# Varying an antibody Fv against FAD synthase

The surface of FAD synthase covered by this antibody Fv combined a loop near the start of the target chain, a short strand with its flanking loops, and a helical region near the end. A score for the predicted interface decided each comparison, so all structures and outcomes here were computed rather than measured.

Target sequence: MKTVITFGTFDIFHKGHQSYLEQAKKLGNYLVVVVARDKTVEMVKNQKSVNSEQERIRTIKNNKISDKVILGNLRNKYAAIKKYKPTVIALGYDQKVNLAELKEKLKEFNLQIKIVRMKSYKPEIYKSSKLKDKL

Starting Fv: VH: QVQLVQSGAEVKKPGASVKVSCKAFGYDFEYNFMHWVRQAPGQGLEWVGWIVLENGKTRYAQKFQGRVTMTRDTSISTAYMELSRLRSDDTAVYYCARQNVLRPPKLDSWGQGTMVTVSS VL: DIQMTQSPSSVSASVGDRVTIACQASQYVSKNLNWYQQRPGKAPQLLIYAANKLQSGVPSRFSGSGSGTDFTLTINSLQPEDFATYYCQQIYDHRPTFGGGTKLEIK

Co-folded model of the target and the binder:
Amino acid sequence: MKTVITFGTFDIFHKGHQSYLEQAKKLGNYLVVVVARDKTVEMVKNQKSVNSEQERIRTIKNNKISDKVILGNLRNKYAAIKKYKPTVIALGYDQKVNLAELKEKLKEFNLQIKIVRMKSYKPEIYKSSKLKDKL
Amino acid sequence: QVQLVQSGAEVKKPGASVKVSCKAFGYDFEYNFMHWVRQAPGQGLEWVGWIVLENGKTRYAQKFQGRVTMTRDTSISTAYMELSRLRSDDTAVYYCARQNVLRPPKLDSWGQGTMVTVSS
Amino acid sequence: DIQMTQSPSSVSASVGDRVTIACQASQYVSKNLNWYQQRPGKAPQLLIYAANKLQSGVPSRFSGSGSGTDFTLTINSLQPEDFATYYCQQIYDHRPTFGGGTKLEIK
């Protein structure tokens, strides 16, 4: 079994999210989706989400691309990686991740995991506003 | 760039309903909130509600709950606001304004406004 | 709902003056505070978003500051086209509310 794990808020589900999940699923045969908690969204994005974490999970489950949908851990953002020991971590093409910290944690867990960035879908529409600040 | 064009002025009697349209040009219609904001003569701006154009989810200000319905028709890039059981204090200019779902929250494009006059 | 209080309700100023408008939220809104300009007979136009970010096409004489509950719009070196009404708006909880407005009049 080749497990892929991916992370996101998925507040208002759109075709960019669908493309993201479809690409992630193709990297293996079992896709775990970790949905950000409401409190995490408020802290990181400095705004409340439109949909609750339970509504966001329900929407992801109803899309039927993923095999498992779980809430993120408020205290240990690496808890799902340690539990599921995936072969692949799928990241959004513009998703902000401290890769150095992530790779250090993977060594700490004694896990060899491939980190893959998904390709953008209609980036003129779905591009994160924060991506233009990086480039 | 993004343009929002609204339907023309309406004159209504108390107790009637009004339906205002807002047609969008120059962007992907489905990936936006469409907000409705009204302004009574000589008064400030008052938020009425929004609709998520992709899926039709709505949220209304408490004051309008039960009297307002927001809809959209994605095939013609048009959002609608219907206000029922009109009263004289509903006399206002009604604006549509867009917020991009994928960008920092702001109302960055506004329609020209639709004057709704409620009088006997 | 989060209530927005603007002050002053009106101000008289001359071309070339510096004007400061205050906006206070009844609850914490982080930096989710926008400023709009409305000229007589026209729709509002976005000036500032995220408390201090200038909307594309807006002159640099406009600036915003603040976070949490207390916010300020500053207009440096007023121009004739700046005489209008200004509104703050919070959009933290997806139930936006506007301040009462500040009318900027020529002295």
């Amino acid at each position: 079994m080749k497990t892929v794990i991916t992370f996101g808020t998925f507040d208002i589900f759109h075709k960019g999210h669908q493309s993201y999940l479809e690409q992630a699923k193709k990297l293996g045969n079992y896709l775990v989706v970790v949905v950000a908690r409401d409190k995490t969204v408020e802290m990181v994005k400095n705004q409340k989400s439109v949909n609750s974490e339970q509504e966001r999970i329900r929407t992801i489950k109803n899309n039927k691309i993923s095999d498992k949908v779980i809430l993120g851990n408020l205290r240990n953002k690496y808890a799902a990686i340690k539990k599921y020991k995936p072969t692949v971590i799928a990241l959004g093409y513009d998703q902000k991740v401290n890769l150095a910290e992530l790779k250090e944690k993977l060594k700490e867990f004694n896990l060899q995991i491939k980190i893959v960035r998904m390709k953008s879908y209609k980036p003129e529409i779905y591009k994160s506003s924060k991506l233009k600040d990086k480039l | 760039q993004v343009q929002l064009v609204q339907s023309g002025a309406e004159v209504k009697k108390p107790g009637a309903s009004v339906k205002v349209s807002c047609k969008a040009f120059g962007y992907d219609f489905e990936y936006n909130f469409m907000h409705w904001v009204r302004q009574a003569p000589g008064q400030g701006l008052e938020w009425v509600g929004w609709i998520v154009l992709e899926n039709g989810k709505t949220r209304y200000a408490q004051k309008f709950q039960g009297r307002v319905t927001m809809t959209r028709d994605t095939s013609i890039s048009t959002a609608y606001m219907e206000l029922s059981r009109l009263r004289s204090d509903d006399t206002a200019v009604y604006y549509c304004a867009r917020q991009n779902v994928l960008r920092p929250p702001k109302l960055d494009s506004w329609g020209q406004g639709t004057m709704v006059t409620v009088s006997s | 709902d989060i209530q927005m209080t603007q002050s002053p309700s009106s101000v008289s100023a001359s071309v070339g003056d510096r004007v400061t408008i205050a906006c206070q939220a009844s609850q914490y809104v982080s930096k989710n505070l926008n400023w709009y300009q409305q000229r007589p007979g026209k729709a509002p136009q976005l000036l500032i978003y995220a408390a201090n970010k200038l909307q594309s096409g807006v002159p640099s004489r406009f600036s915003g500051s603040g976070s949490g509950t207390d916010f300020t719009l500053t207009i440096n070196s007023l121009q004739p086209e700046d005489f209008a009404t200004y509104y703050c708006q919070q959009i933290y909880d997806h139930r936006p509310t506007f301040g009462g407005g500040t009318k900027l009049e020529i002295k």

Residues were numbered sequentially along each chain, not by an antibody convention. Each trial was made on the working design, meaning the best variant so far, and compared with it.

## Trial 1: Heavy-chain Asp28Thr and Leu102Phe

Heavy-chain Asp28, in CDR-H1, grazed target Ile125, while Leu102, in CDR-H3, lay against target His14, Ile125 and Tyr126. The prediction for Asp28Thr with Leu102Phe was a neutral change, and the pair was not kept. Thr28 made no lasting contact, and heavy-chain Glu54 left target His14. Phe102 touched the same three residues as leucine had, suggesting that either hydrophobic side chain could cover this patch.

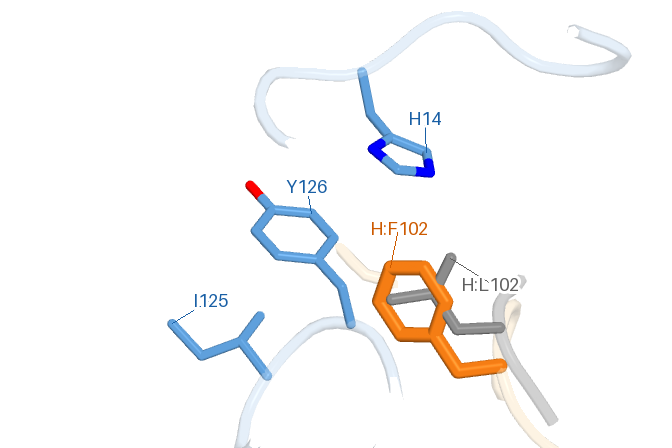
Heavy-chain Leu102Phe is shown with the old side chain in gray, the new one in orange, and target His14, Ile125 and Tyr126 in blue. These views use one predicted model apiece and draw its polar contacts as dashes; some don't hold up in repeat predictions, and the text doesn't count them.

## Trial 2: Light-chain Asn32Ser

Light-chain Asn32, in CDR-L1, hydrogen-bonded to the backbone of target Asn46 and rested against target Gln47. For Asn32Ser, the computed verdict was better binding, and the mutation entered the working design. Serine preserved the hydrogen bond but not the packing. Heavy-chain Tyr31 also lost contact with target Tyr126, and heavy-chain Lys57 lost its salt bridge to target Glu55. These contacts did not explain the gain.

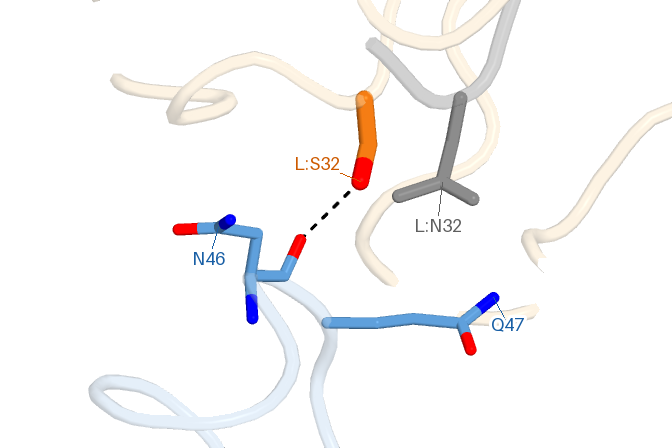
Light-chain Asn32Ser is shown beside target Asn46 and Gln47.

## Trial 3: Heavy-chain Pro104Leu

Heavy-chain Pro104, in CDR-H3, had no consistent target contact in the working design. Where Pro104Leu was made, predicted affinity climbed, and the mutation was carried forward.

The Fv shifted, and Leu104 packed against target Asp133 and Leu135. Backbone hydrogen bonds now joined heavy-chain Leu104 to target Asp133 and heavy-chain Leu102 to target Leu135, although light-chain hydrogen bonds to target Asn46 disappeared. Proline restricts the backbone and has no amide hydrogen to donate, so replacing it probably helped the loop pair with the target's C-terminal tail.

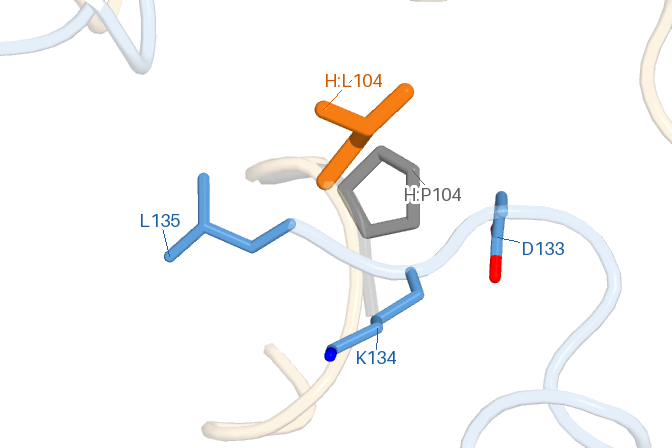
Heavy-chain Pro104Leu is shown with target Asp133, Lys134 and Leu135, the old binder superimposed on the new pose.

## Trial 4: Light-chain Ser30Leu

Light-chain Ser30, in CDR-L1, sat against target Asn46. As a result of Ser30Leu, modelled affinity decreased sharply, so serine stayed. Leucine still touched Asn46, and a few contacts appeared elsewhere, leaving the loss unexplained. A larger, nonpolar side chain may simply have been ill suited to this polar neighborhood.

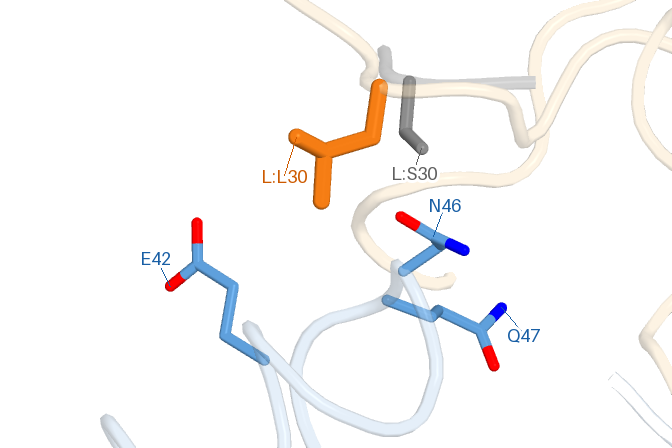
Light-chain Ser30Leu appears with target Glu42, Asn46 and Gln47.

## Trial 5: Heavy-chain Leu102Asp

Heavy-chain Leu102 contacted target His14 and Tyr126 and paired its backbone with target Leu135. The Leu102Asp change hurt predicted binding and was dropped. Aspartate hydrogen-bonded to target His14 and His17 in a shifted pose. The Leu135 pairing vanished, and heavy-chain Trp50 and Arg59 lost their contacts with target Val50. The cost may have come from this wider rearrangement more than from the charge itself.

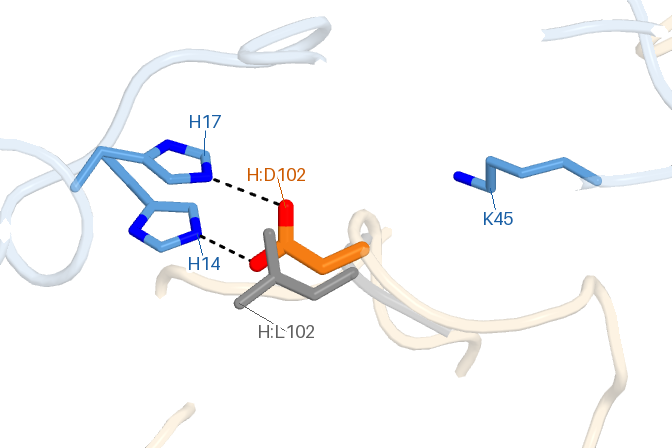
Heavy-chain Leu102Asp is shown with target His14, His17 and Lys45, the old binder superimposed on the new pose.

## Trial 6: Heavy-chain Tyr31Gln

Heavy-chain Tyr31, in CDR-H1, leaned on target Ile125 and Tyr126. Computed affinity following Tyr31Gln turned out far lower, and tyrosine was retained. The variant could not be placed reliably on the target, so its contacts were unknown. A flexible amide was plausibly a poor substitute for a broad ring beside these hydrophobic helix residues.

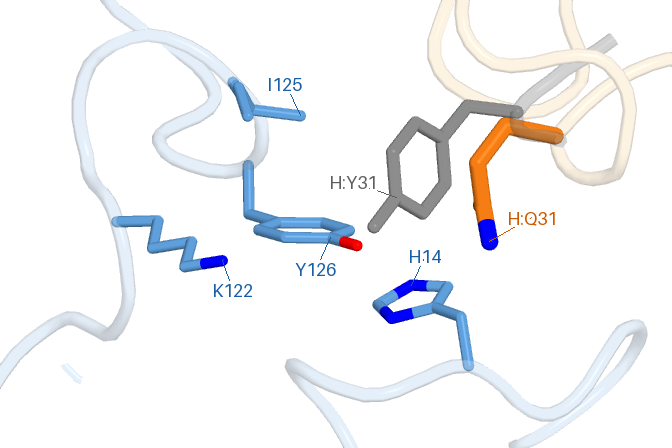
Heavy-chain Tyr31Gln is drawn with target His14, Lys122, Ile125 and Tyr126.

## Trial 7: Heavy-chain Arg103Val and Leu104Asn

In CDR-H3, heavy-chain Arg103 touched target Leu131 and formed a salt bridge with target Asp133, while its neighbor Leu104 engaged target Asp133 and Leu135. Arg103Val with Leu104Asn was a predicted setback, and neither was kept. The pose moved, neither new residue held a contact, and heavy-chain Leu102 lost its backbone bond to target Leu135. The loop appeared to have released the tail, though this trial could not separate the two mutations.

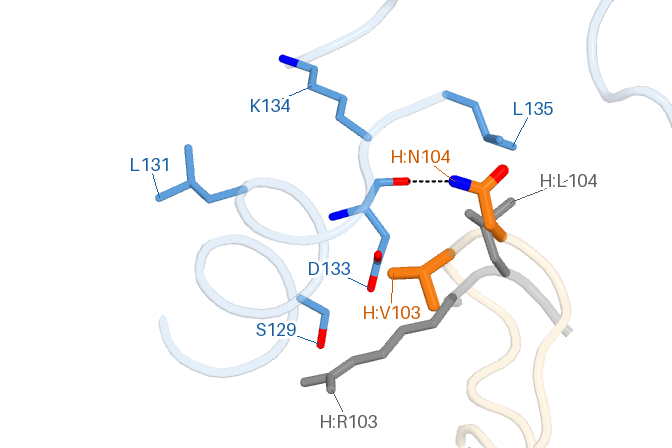
Heavy-chain Arg103Val and Leu104Asn are shown with target Ser129, Leu131, Asp133, Lys134 and Leu135.

## Trial 8: Light-chain Tyr92Arg

Light-chain Tyr92, in CDR-L3, hydrogen-bonded to target Glu42 and lay along target Asn46, Gln47 and Lys48, its backbone bonding to the last two. Tyr92Arg, in short, was expected to bind worse and was set aside. Arginine formed a salt bridge with Glu42 and kept the Gln47 bond, but gave up the packing and the Lys48 bond. One charge pair apparently could not replace the ring's broad fit along the strand.

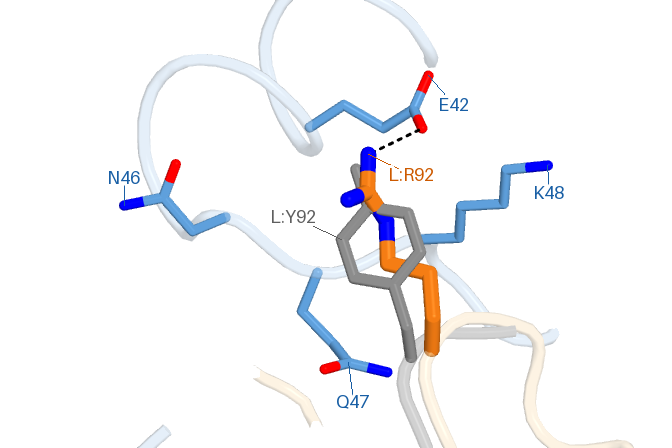
Light-chain Tyr92Arg appears beside target Glu42, Asn46, Gln47 and Lys48.

## Trial 9: Heavy-chain Arg103Asn

Heavy-chain Arg103, which reached target Leu131 and Asp133, was next changed alone. With Arg103Asn in place, predicted affinity fell, so arginine remained. Asparagine only brushed target Ser129, and both backbone bonds from CDR-H3 to the tail were lost. A side chain long enough to reach Asp133 probably helped hold its neighbors in register.

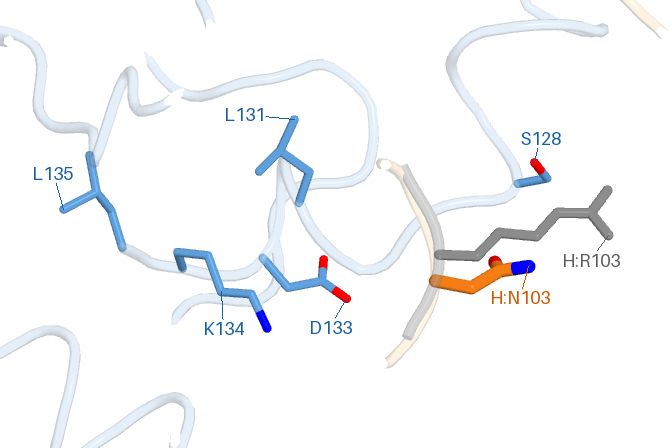
Heavy-chain Arg103Asn is shown with target Ser128, Leu131, Asp133, Lys134 and Leu135.

## Trial 10: Heavy-chain Leu102Trp

Heavy-chain Leu102 still rested on target His14 and Tyr126. Modelled affinity decreased as a result of Leu102Trp, which was not adopted. Tryptophan retained the Tyr126 contact and the backbone bond to target Leu135 but no longer met His14. Since phenylalanine had been tolerated in an earlier background, the larger double ring may have exceeded what this site could comfortably fit.

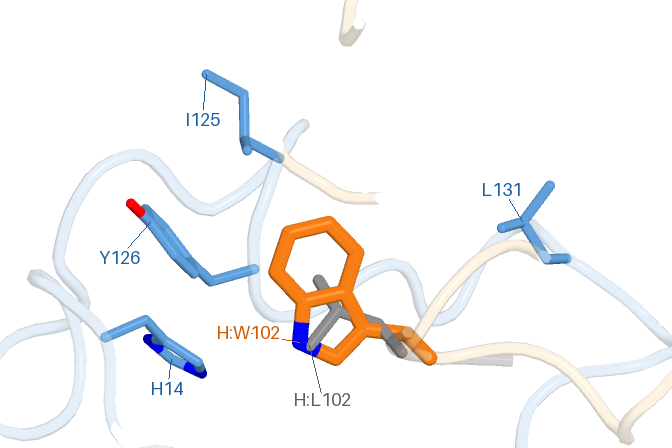
Heavy-chain Leu102Trp is drawn with target His14, Ile125, Tyr126 and Leu131.

## Trial 11: Heavy-chain Val52Ile and Glu54Ile

In CDR-H2, heavy-chain Val52 touched target Ile12, and heavy-chain Glu54 touched target His14. The combined Val52Ile and Glu54Ile change helped predicted binding, and both joined the working design. Ile52 stayed against Ile12, while Ile54 lightly brushed target Ile12, Phe13 and His14. More nonpolar surface may have suited this partly hydrophobic loop, but the contacts offered little explanation, and neither mutation was tested alone.

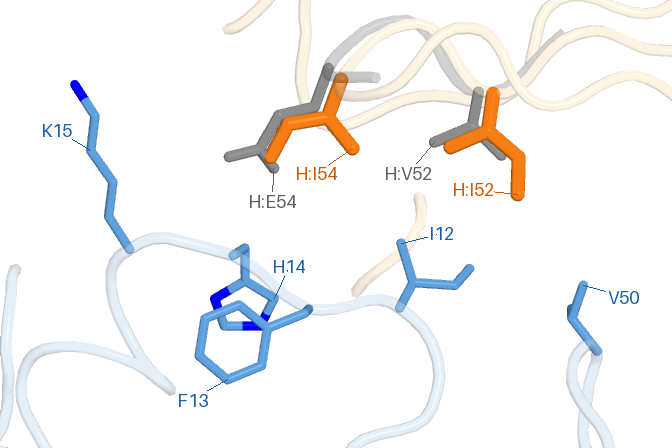
Heavy-chain Val52Ile and Glu54Ile are shown with target Ile12, Phe13, His14, Lys15 and Val50.

## Trial 12: Heavy-chain Leu104Arg

Heavy-chain Leu104 lay against target Asp133 and Leu135, sharing a backbone hydrogen bond with the former. Computed affinity following Leu104Arg turned out essentially unchanged, and leucine was kept. Arginine lost the Leu135 contact but maintained both interactions with Asp133. That such different side chains performed alike suggested that backbone pairing mattered more here than hydrophobicity.

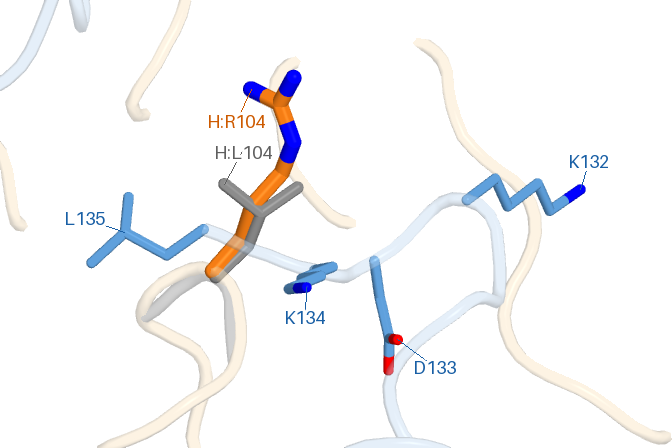
Heavy-chain Leu104Arg appears with target Lys132, Asp133, Lys134 and Leu135.

## Trial 13: Heavy-chain Leu102Asp and Arg103Gln

Heavy-chain Leu102 contacted target His14, Tyr126 and Leu135, and heavy-chain Arg103 now hydrogen-bonded to target Ser128 besides forming its salt bridge with target Asp133. Leu102Asp with Arg103Gln amounted to a neutral change in the prediction, leaving the working design as it was.

Asp102 hydrogen-bonded to His14 and, unlike in Trial 5, kept the backbone bond to Leu135. Gln103 rested against Asp133, which gained a hydrogen bond from light-chain Tyr49. Leucine and the salt bridge thus seemed replaceable when the tail stayed engaged. Either Gln103 or the intervening CDR-H2 mutations could have made aspartate tolerable.

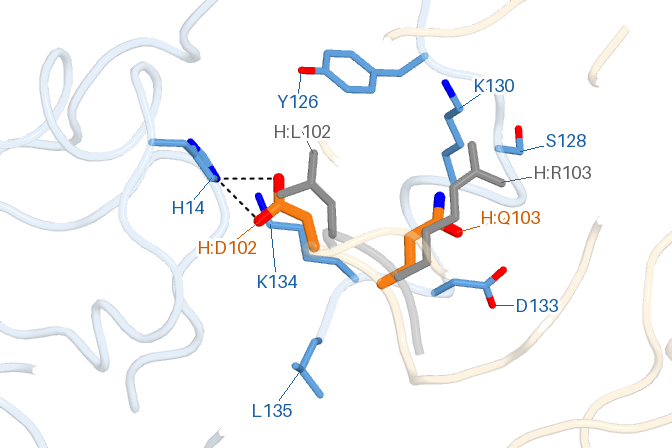
Heavy-chain Leu102Asp and Arg103Gln are shown with target His14, Tyr126, Ser128, Lys130, Asp133, Lys134 and Leu135.

## Trial 14: Heavy-chain Phe33Leu and Arg59Met

Heavy-chain Phe33, in CDR-H1, spanned target Ile12 and Val50, and heavy-chain Arg59, in CDR-H2, hydrogen-bonded to the Val50 backbone. The computed verdict for Phe33Leu with Arg59Met was far worse binding, and both were discarded. Leu33 scarcely reached Ile12, Met59 found no stable partner, and light-chain Tyr92 and His94 lost their bonds to the backbone of target Lys48. Together, losing the ring and the hydrogen-bond donor probably loosened the hold on Val50 and the adjoining strand.

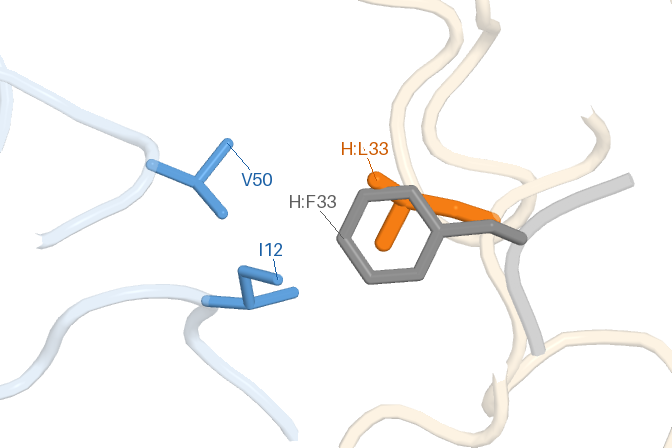
Heavy-chain Phe33Leu is drawn beside target Ile12 and Val50.

## Trial 15: Heavy-chain Arg59Asn and light-chain Tyr92Ile

Heavy-chain Arg59 bonded to the backbone of target Val50, while light-chain Tyr92 engaged target Glu42 and Asn46 through Lys48. Where Arg59Asn and Tyr92Ile were made together, predicted affinity dropped, and the pair was not kept. The shorter Asn59 made no lasting contact, and Ile92 retained only the backbone bond to Lys48. Light-chain Ser32 also lost a hydrogen bond to target Gln47. Removing the ring plausibly contributed, as in Trial 8, but each mutation's share was unresolved.

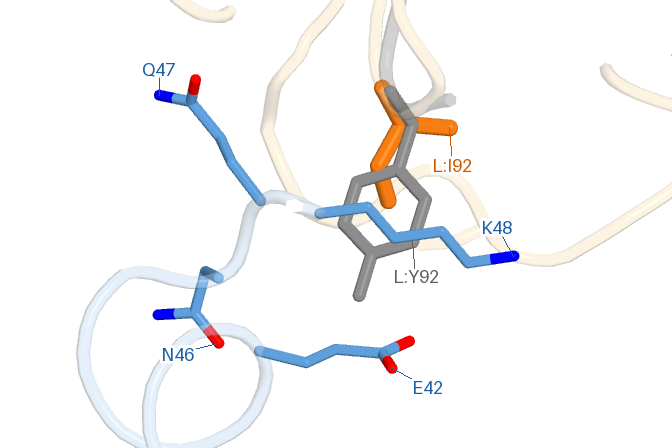
Light-chain Tyr92Ile is shown with target Glu42, Asn46, Gln47 and Lys48.

## The final design and what the target favored

The best variant combined light-chain Asn32Ser with heavy-chain Val52Ile, Glu54Ile and Pro104Leu, and was predicted to bind far better than the start.

Final Fv: VH: QVQLVQSGAEVKKPGASVKVSCKAFGYDFEYNFMHWVRQAPGQGLEWVGWIILINGKTRYAQKFQGRVTMTRDTSISTAYMELSRLRSDDTAVYYCARQNVLRLPKLDSWGQGTMVTVSS VL: DIQMTQSPSSVSASVGDRVTIACQASQYVSKSLNWYQQRPGKAPQLLIYAANKLQSGVPSRFSGSGSGTDFTLTINSLQPEDFATYYCQQIYDHRPTFGGGTKLEIK

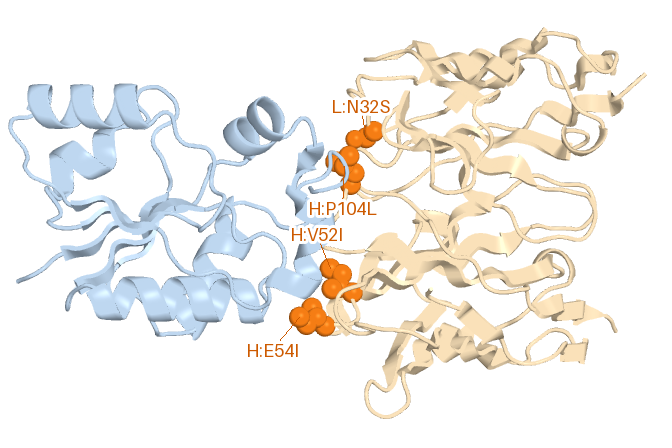
The whole final complex is shown with the target in pale blue, the binder in pale orange, and side chains that differ from the start as orange spheres.

The predictions favored a CDR-H3 whose backbone paired with target Asp133 and Leu135. Heavy-chain position 104 did this with leucine or arginine, but not proline. Position 103 suited a long polar side chain, either arginine or, alongside Asp102, glutamine. Leucine was dependable at position 102, whereas tryptophan was disfavored and aspartate depended on context.

Aromatic residues were favored at heavy-chain 31, near target His14 and the Ile125 helix, and at light-chain 92, along the target strand. Around target Ile12 and Val50, the predictions supported two heavy-chain pairs: Phe33 with Arg59, and Ile52 with Ile54. Near target Asn46 and Gln47, they preferred small, polar serines at light-chain 30 and 32. The changes to avoid were those that removed these aromatic rings, put hydrophobic bulk at light-chain 30, or detached CDR-H3 from the target's tail.